The target is an ApeI dehydratase-like domain-containing protein: MTKRKPTIISTQTQAQDDNQPSVVITMRVDDDILDFTGHFPGHPLLPGVTQVDWAIYYGQIYLQANSVFQGMEVLKFQEPILPNAEVELELRWVKDKEKLYFSFSSKQGESMSKHSSGRILLGQ

The starting binder is a nanobody of 116 residues: QLQLVESGGGLVQAGGSLRLSCTASGSDYPIGWFRQGPGKEREFVAYIESSTGNAYYADSVKGRFTISRDNAKNTLYLQMNSLKSEDTAVYYCAAIDLFFREVAVWGKGTRVTVSS

Predicted complex (target, then binder):
Amino acid sequence: MTKRKPTIISTQTQAQDDNQPSVVITMRVDDDILDFTGHFPGHPLLPGVTQVDWAIYYGQIYLQANSVFQGMEVLKFQEPILPNAEVELELRWVKDKEKLYFSFSSKQGESMSKHSSGRILLGQ
Amino acid sequence: QLQLVESGGGLVQAGGSLRLSCTASGSDYPIGWFRQGPGKEREFVAYIESSTGNAYYADSVKGRFTISRDNAKNTLYLQMNSLKSEDTAVYYCAAIDLFFREVAVWGKGTRVTVSS
Repeated sequence: MTKRKPTIISTQTQAQDDNQPSVVITMRVDDDILDFTGHFPGHPLLPGVTQVDWAIYYGQIYLQANSVFQGMEVLKFQEPILPNAEVELELRWVKDKEKLYFSFSSKQGESMSKHSSGRILLGQ
Repeated sequence: QLQLVESGGGLVQAGGSLRLSCTASGSDYPIGWFRQGPGKEREFVAYIESSTGNAYYADSVKGRFTISRDNAKNTLYLQMNSLKSEDTAVYYCAAIDLFFREVAVWGKGTRVTVSS
């Protein structure tokens, strides 16, 4: 099996200034994604490194973000993403600073689980 | 630095109850309960989301154990009811590094012995 990407449910491009395009992507984190393998037995969690990889991937596709990874900053990984979760990935590409802002979250009734956030430095 | 201090372990008869506590200081890591029974690997027991209060349990403890959190005291609780001999273990709270999906810090553990 080679599945390493979620099912995309919807995308919503946000109307913002042209220097900071943004998108909200709703996705289902299917339980057969290979990145769940290994940890923890009986309680699989989506690795934070996978979340960063997805942010870069979709930032390039939807926001035309740069492709050369140069670093990460202000990373926070708070609530784990579990198999079959429905999550929102919010991305914003700040062209002048060459930074991709990301956050993953999901709704829990009237509240929101905050899974992760950070800034990814991407060069040309 | 992150420090995790467990307490509440002891000897209890099957069918009995115990309440474990874990005090965490200085960390933004998620904290959960794990255990290691005699001759076994450490295994997940329970986790509670701080933002929603949603709780997750290993199948072997569902319906018998309840995890809760007092955010004002930075304390995580594990209420263990209807204890069985297979619940005998050293119970650990653990700070989880979600980036690499590994335990960043283990507590020292608290021993629970369930006698028949």

The site is mostly loops. One stretch of the target carries H39, F40, H43, L45 and P47 and leads into a helix bearing G48, V49 and V52. Another runs from F77 through the acidic E79 to L82, and strands contribute M72 and Q108. Numbering is sequential along each chain and follows no antibody scheme.

All structures and outcomes here are computed, by predicting each complex and assessing its interface, and none is measured. Each round is compared with the reference, the best design so far.

## Round 1: F100R+R101A

Does F100R+R101A, in the binder's CDR3 loop, make it bind more tightly or more loosely? More tightly, the prediction says, and this variant becomes the reference.

R101 hydrogen-bonds to the backbone of target D35, F36, T37 and L45. Alanine gives up those bonds but stays against target H39 and P47, adding a backbone hydrogen bond to H39. R100 only grazes that pair, where F100 has no lasting contact, and binder S51 loses its bonds to target E79. A small residue at 101 may let the backbone settle better, though the two substitutions cannot be separated.

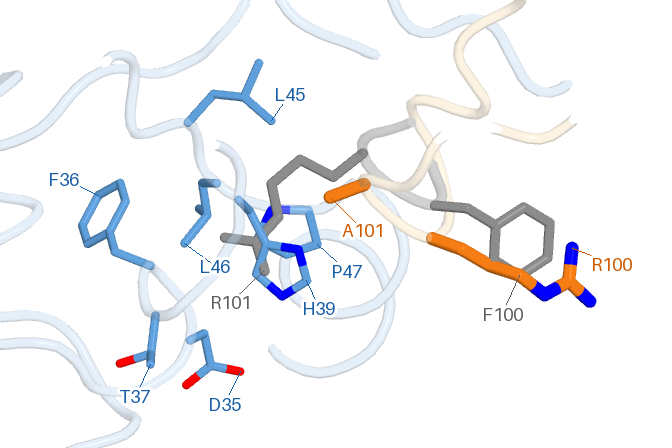
R101A and F100R near target D35, F36, T37, H39 and P47, with old side chains gray, new ones orange and target residues blue. Throughout, dashed lines are the polar contacts of just the one model drawn; only those that persist from model to model count as bonds in the text.

## Round 2: F99W+A101V

Does F99W+A101V disrupt association with the target? No, predicted association is about the same, and the reference stays.

Tryptophan keeps the backbone hydrogen bonds that F99 makes with target G48 and V49, and extends its packing to V52 and L75. Valine adds contact with target F40 and L45. There seems to be room for more nonpolar bulk here, with no evident reward for filling it.

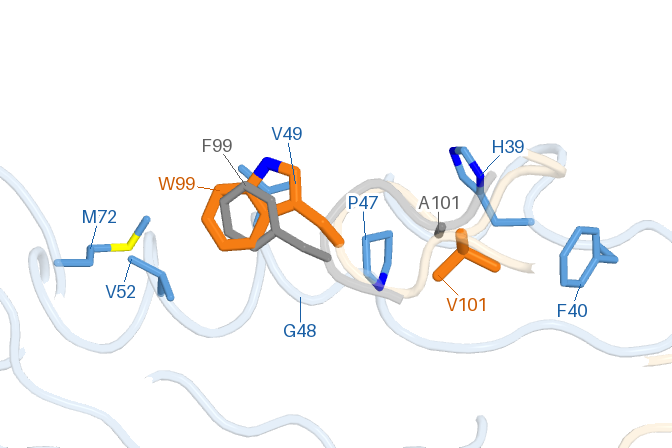
F99W and A101V among target H39, F40, G48, V49, V52 and M72.

## Round 3: T52W+R100H

Is it fair to say that T52W+R100H outperforms the reference? No, it is predicted to underperform.

In CDR2, T52 hydrogen-bonds to target E79, whereas tryptophan lies against target S111 and M112. H100 is as marginal as the arginine. The bulky ring may suit this loop poorly, but with binder S51 regaining its bonds to E79, the contacts give no clear cause.

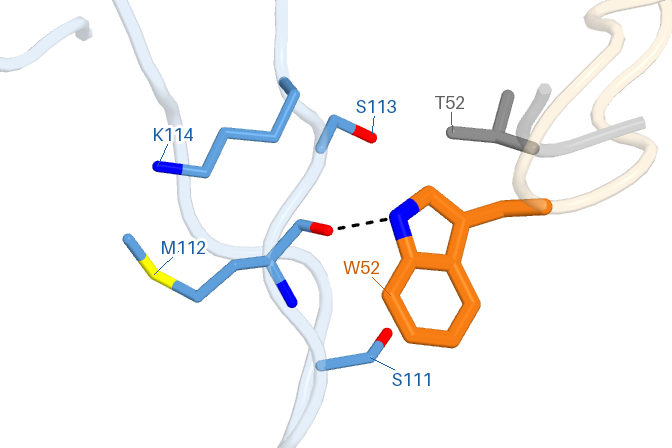
T52W beside target S111, M112 and S113, with the old binder laid onto the new pose.

## Round 4: F99I+A101T

How should F99I+A101T rank against the reference? Far below it in predicted binding.

No reliable complex emerges, so there are no new contacts to read. Both original residues hydrogen-bond through their backbones, to target G48, V49 and H39. Two β-branched replacements together might disturb that arrangement, although valine at 101 is tolerated in round 2.

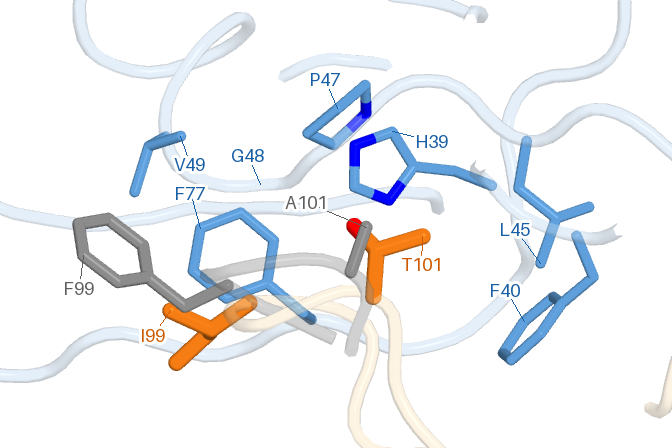
F99I and A101T with target H39, P47, G48, V49 and F77.

## Round 5: L98P+E102I

What does L98P+E102I do to affinity? Predicted affinity decreases.

Proline retains leucine's backbone bond with target G48 and its contact with F77, while position 102 stays at the fringe near target F40. Despite a few gains elsewhere, neighbouring F99 loses target M72, so a stiffer CDR3 may be sitting less well.

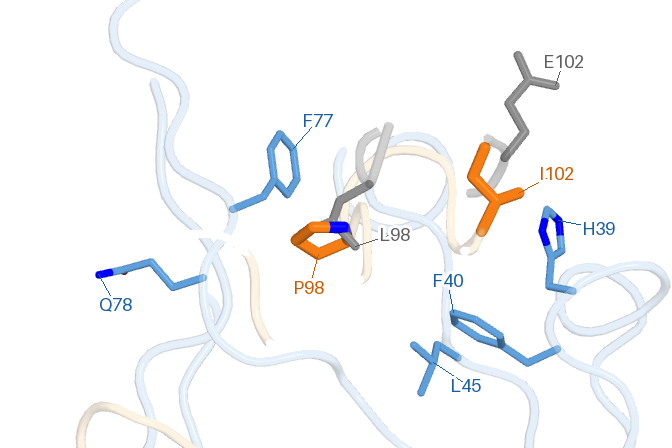
L98P and E102I near target H39, F40, L45 and F77.

## Round 6: N54T+A101S

What should we expect of complex formation with N54T+A101S? It is predicted to be disfavoured.

In CDR2, N54 hydrogen-bonds to target E79, which threonine hardly reaches. S101 still rests on target H39 and P47 but lacks alanine's backbone bond to H39. Either missing bond could account for the decline.

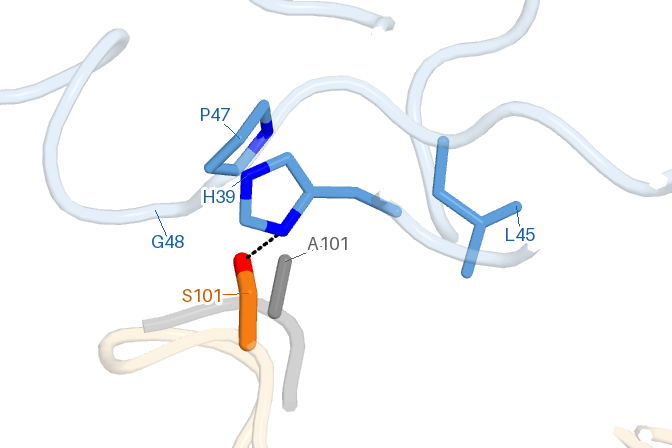
A101S beside target H39, L45 and P47.

## Round 7: L98M+A101S

Is binding tighter or looser with L98M+A101S? Looser, as modelled.

Methionine preserves the backbone bond with target G48 but loses leucine's packing against F77. This time S101 keeps all of alanine's contacts. The lost packing may matter, and so may placing a hydroxyl against the nonpolar ring of target P47.

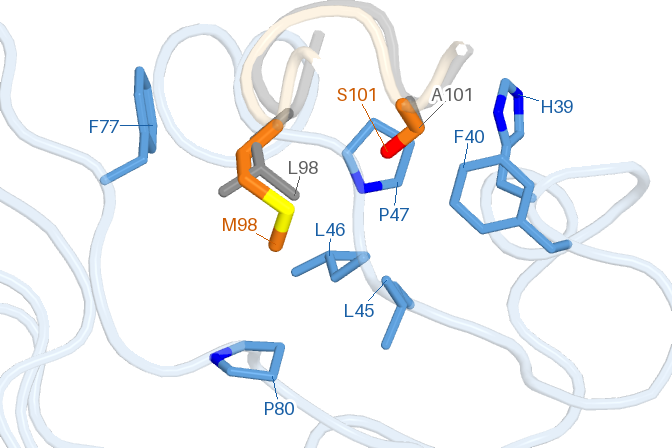
L98M and A101S with target H39, P47 and F77.

## Round 8: P30N+E49T

Does P30N+E49T disrupt association? No, it is predicted to promote association, and both substitutions pass into the reference.

Binder E49 holds a negative charge close to target E79. Threonine is neutral and hydrogen-bonds to that carboxylate, while binder S51 gains contact with target Q78. In CDR1, N30 just brushes target F77, where proline has no stable contact. Relief of charge repulsion is the likeliest explanation, though it is not tested alone.

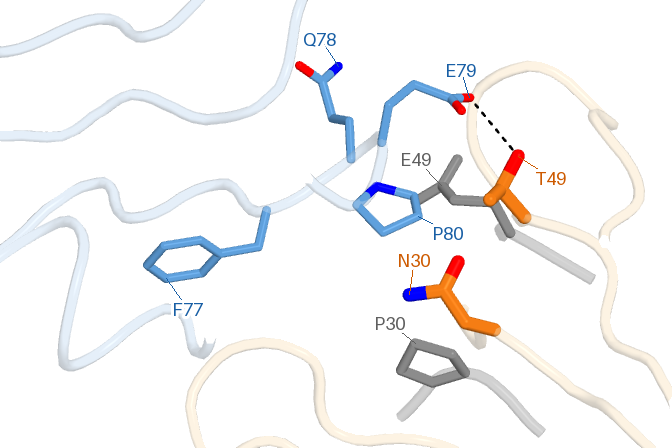
E49T and P30N near target F77, Q78 and E79.

## Round 9: E102V+V103S

Can we say that E102V+V103S outperforms the reference? We cannot; it is predicted to underperform by a wide margin.

Both original CDR3 residues only skim target F40, and the variant cannot be placed on the target with confidence. Such light contacts do not explain so large a fall. Perhaps V103 helps support the loop's shape.

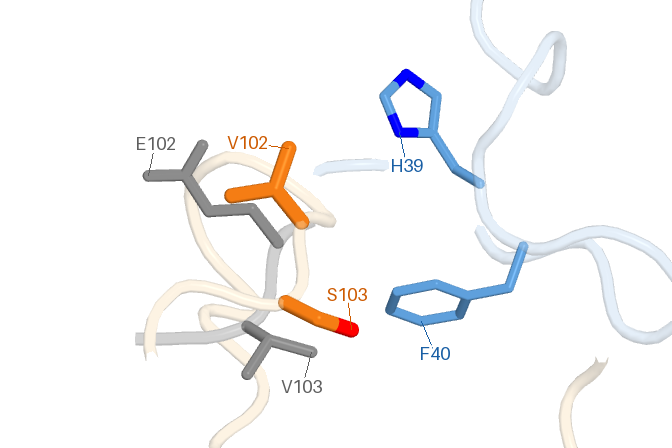
E102V and V103S beside target H39 and F40.

## Round 10: Y47T+E102V

Where does Y47T+E102V rank? Level with the reference in predicted binding, so it is not carried forward.

Just before CDR2, position 47 trades packing against target P80 for H43. V102, like the glutamate, scarcely meets target F40. Since E102V is tolerated here, suspicion for round 9 shifts toward V103S or the combination.

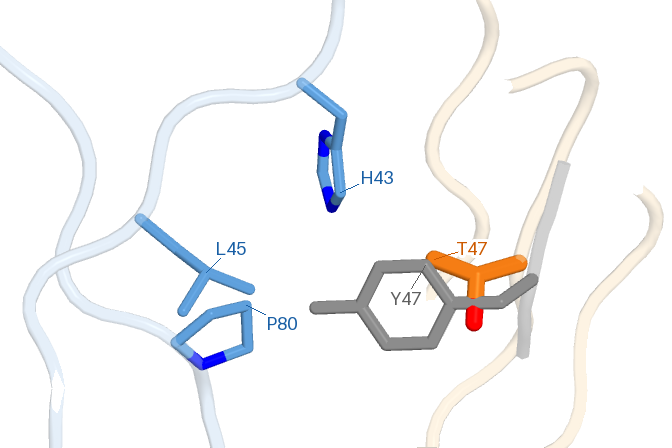
Y47T among target H43, L45 and P80.

## Round 11: T49R+R100Y

How does affinity respond to T49R+R100Y? Computed affinity falls.

Arginine replaces threonine's hydrogen bond to target E79 with a salt bridge and also bonds to the backbone of Q78, but binder S51 loses its contact with Q78. Y100 remains peripheral. A long, charged side chain may cost more to confine and strip of water than the salt bridge repays.

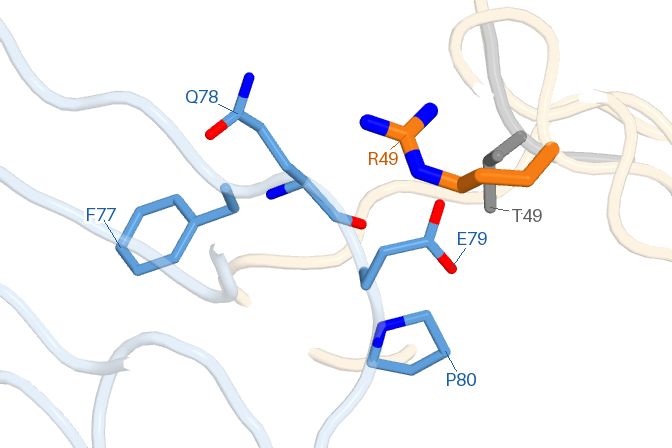
T49R beside target Q78, E79 and P80.

## Round 12: Y56R+E102M

Will Y56R+E102M favour or disfavour complex formation? It is predicted to disfavour it.

Y56, just after CDR2, lies against target H43, P80 and L82 and hydrogen-bonds to E79. Arginine forms a salt bridge with E79 but leaves P80, and binder T52 stops packing against E79. Position 102 still hardly reaches the target. Tyrosine's flat ring and polar tip plausibly suit this mixed surface better.

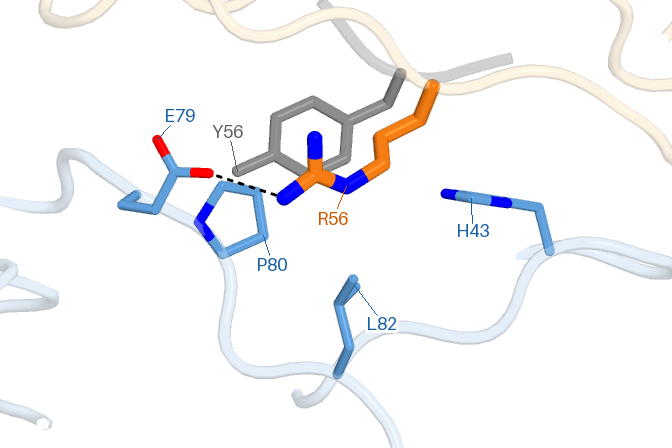
Y56R with target H43, E79, P80 and L82.

## Round 13: T49R+T52S

Would T49R+T52S hold the target more tightly or more loosely? More loosely, by prediction.

R49 again pairs with target E79, and binder S51 again loses target Q78. Serine at 52 keeps threonine's hydrogen bond to E79 without its packing. Two declines with different partners suggest that arginine fits position 49 poorly.

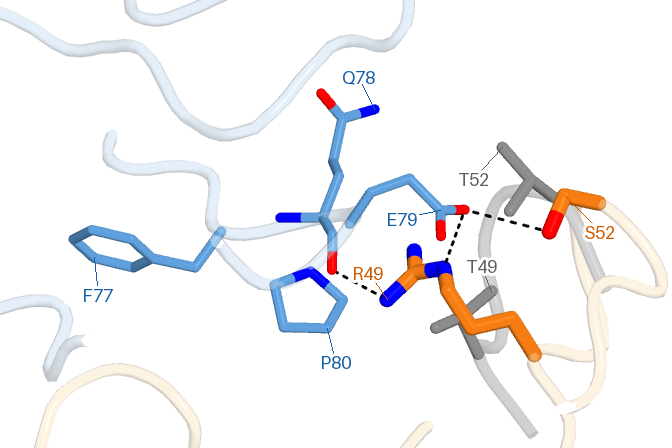
T49R and T52S near target Q78 and E79.

## Round 14: N54H+A101H

Does N54H+A101H disrupt association? Yes, severely, according to the prediction.

The variant has no dependable modelled complex. In the reference, N54 bonds to target E79 and A101 tucks against target H39 and P47. A rigid imidazole ring might crowd either position, and we cannot tell which matters more.

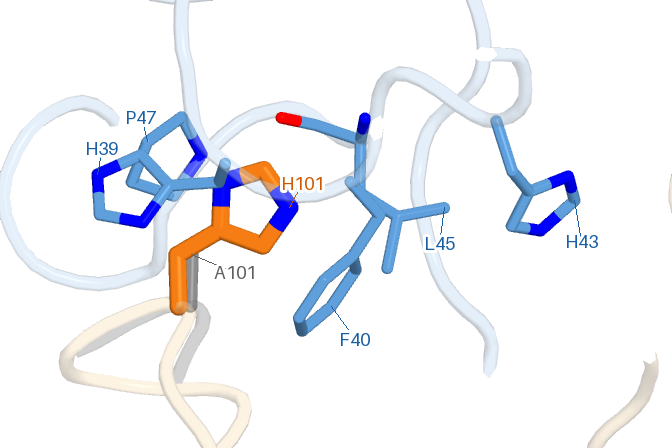
A101H among target H39, F40, L45 and P47.

## Round 15: S51G+Y56I

Is it true that S51G+Y56I outperforms the reference? No, its predicted performance is far poorer.

Isoleucine retains only target P80, giving up tyrosine's packing against H43 and L82 and its hydrogen bond to E79. Glycine at 51 loses most of serine's contact with target Q78. Together with round 12, this points toward a need for tyrosine at 56, though glycine may share the blame.

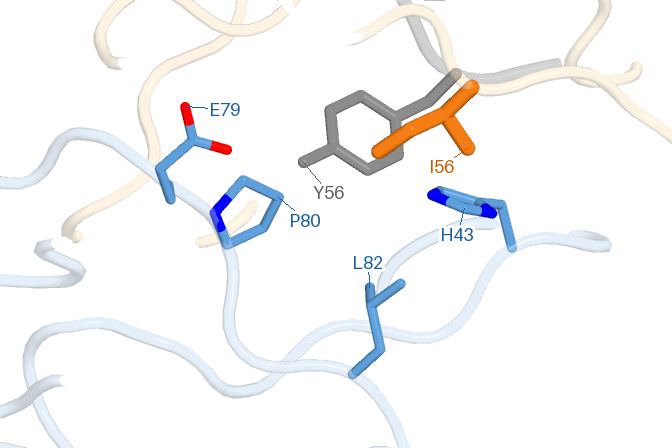
Y56I with target H43, E79, P80 and L82.

## Round 16: Y47W+F99T

How does Y47W+F99T rank in binding? About level in the prediction, and the reference is unchanged.

W47 keeps target P80 and adds packing and a hydrogen bond with H43. T99 loses phenylalanine's packing against target G48, V49 and M72, yet retains F77 and both backbone bonds. Gains at 47 may offset losses at 99, or the backbone at 99 may matter more than the ring.

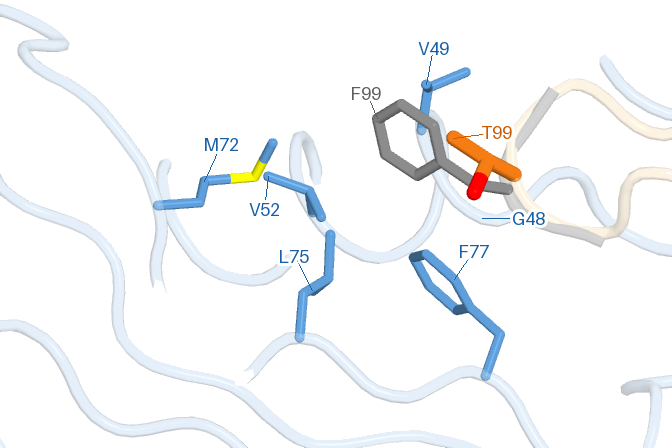
F99T near target G48, V49, M72 and F77.

## Round 17: S51T+V103I

What is the effect of S51T+V103I on affinity? Modelled affinity decreases.

Each side chain grows by one carbon. T51 rests on target Q78 as serine does, and I103 packs against target F40, which valine only skims. Nothing in these contacts accounts for the decline.

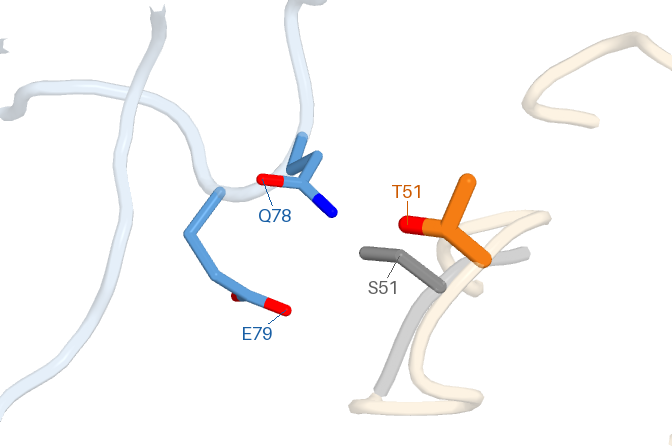
S51T beside target Q78 and E79.

## Round 18: N30I+T52G

How will complex formation fare with N30I+T52G? It is predicted to be favoured, and the variant becomes the reference.

Glycine gives up threonine's hydrogen bond and packing with target E79, while binder T49 gains packing against that same residue. Position 30 moves its faint contact from target F77 to Q78. Glycine may let the CDR2 turn relax around E79, but a contribution from I30 cannot be excluded.

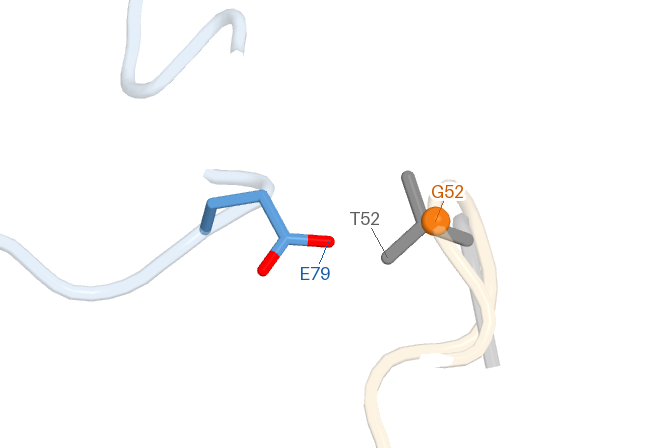
T52G beside target E79.

## Round 19: T49N+I96F

Does T49N+I96F tighten or loosen binding? It is predicted to loosen it greatly.

N49 bonds to and packs against target E79 as threonine does, and F96, in CDR3, meets target F40 as isoleucine does. The unchanged contacts leave the result unexplained, although larger side chains might strain either position.

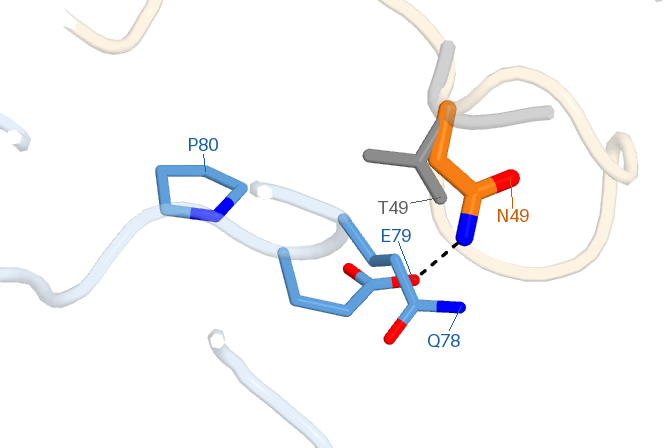
T49N near target Q78, E79 and P80.

## The resulting design

The best of the series is the round 18 variant: QLQLVESGGGLVQAGGSLRLSCTASGSDYIIGWFRQGPGKEREFVAYITSSGGNAYYADSVKGRFTISRDNAKNTLYLQMNSLKSEDTAVYYCAAIDLFRAEVAVWGKGTRVTVSS

It differs from the start by P30I+E49T+T52G+F100R+R101A. Its predicted binding is far better, and its interface is modelled with confidence.

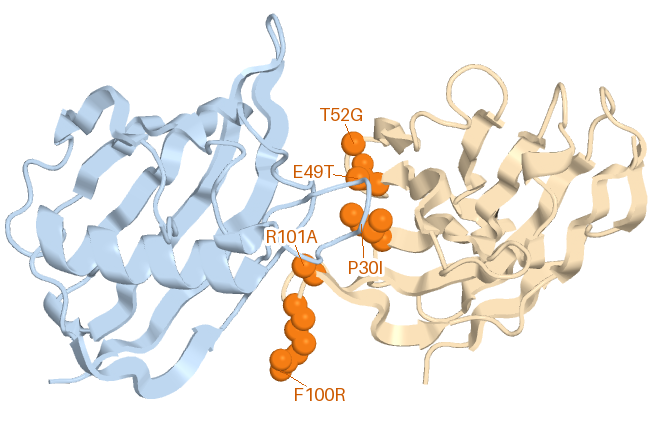
The whole final complex, with the target pale blue, the binder pale orange and side chains that differ from the start as orange spheres.

## What does this target want?

Along the target's H39 to V49 stretch, the predictions favour a CDR3 that bonds through its backbone: L98 and F99 to target G48, F99 also to V49, and A101 to H39. They favour leucine at 98, against target L45 and F77, and a small nonpolar residue at 101. Position 99 is more permissive, with tryptophan and threonine each appearing in a variant that holds level. Binder F34 and I96 cover target F40, while F44 and Y47 meet target H43.

Around target E79, they favour neutral hydrogen-bonding partners: threonine at 49, asparagine at 54 and tyrosine at 56, whose ring also covers target H43, P80 and L82. Glycine suits nearby position 52, at least alongside I30.

The predictions argue against either charge at 49, replacing Y56, polar residues at 101, and large rings at 52 or 96, and they support keeping S51 and V103. Since all substitutions come in pairs, these preferences remain inferences. Extra contacts, even a salt bridge, do not by themselves promise tighter predicted binding.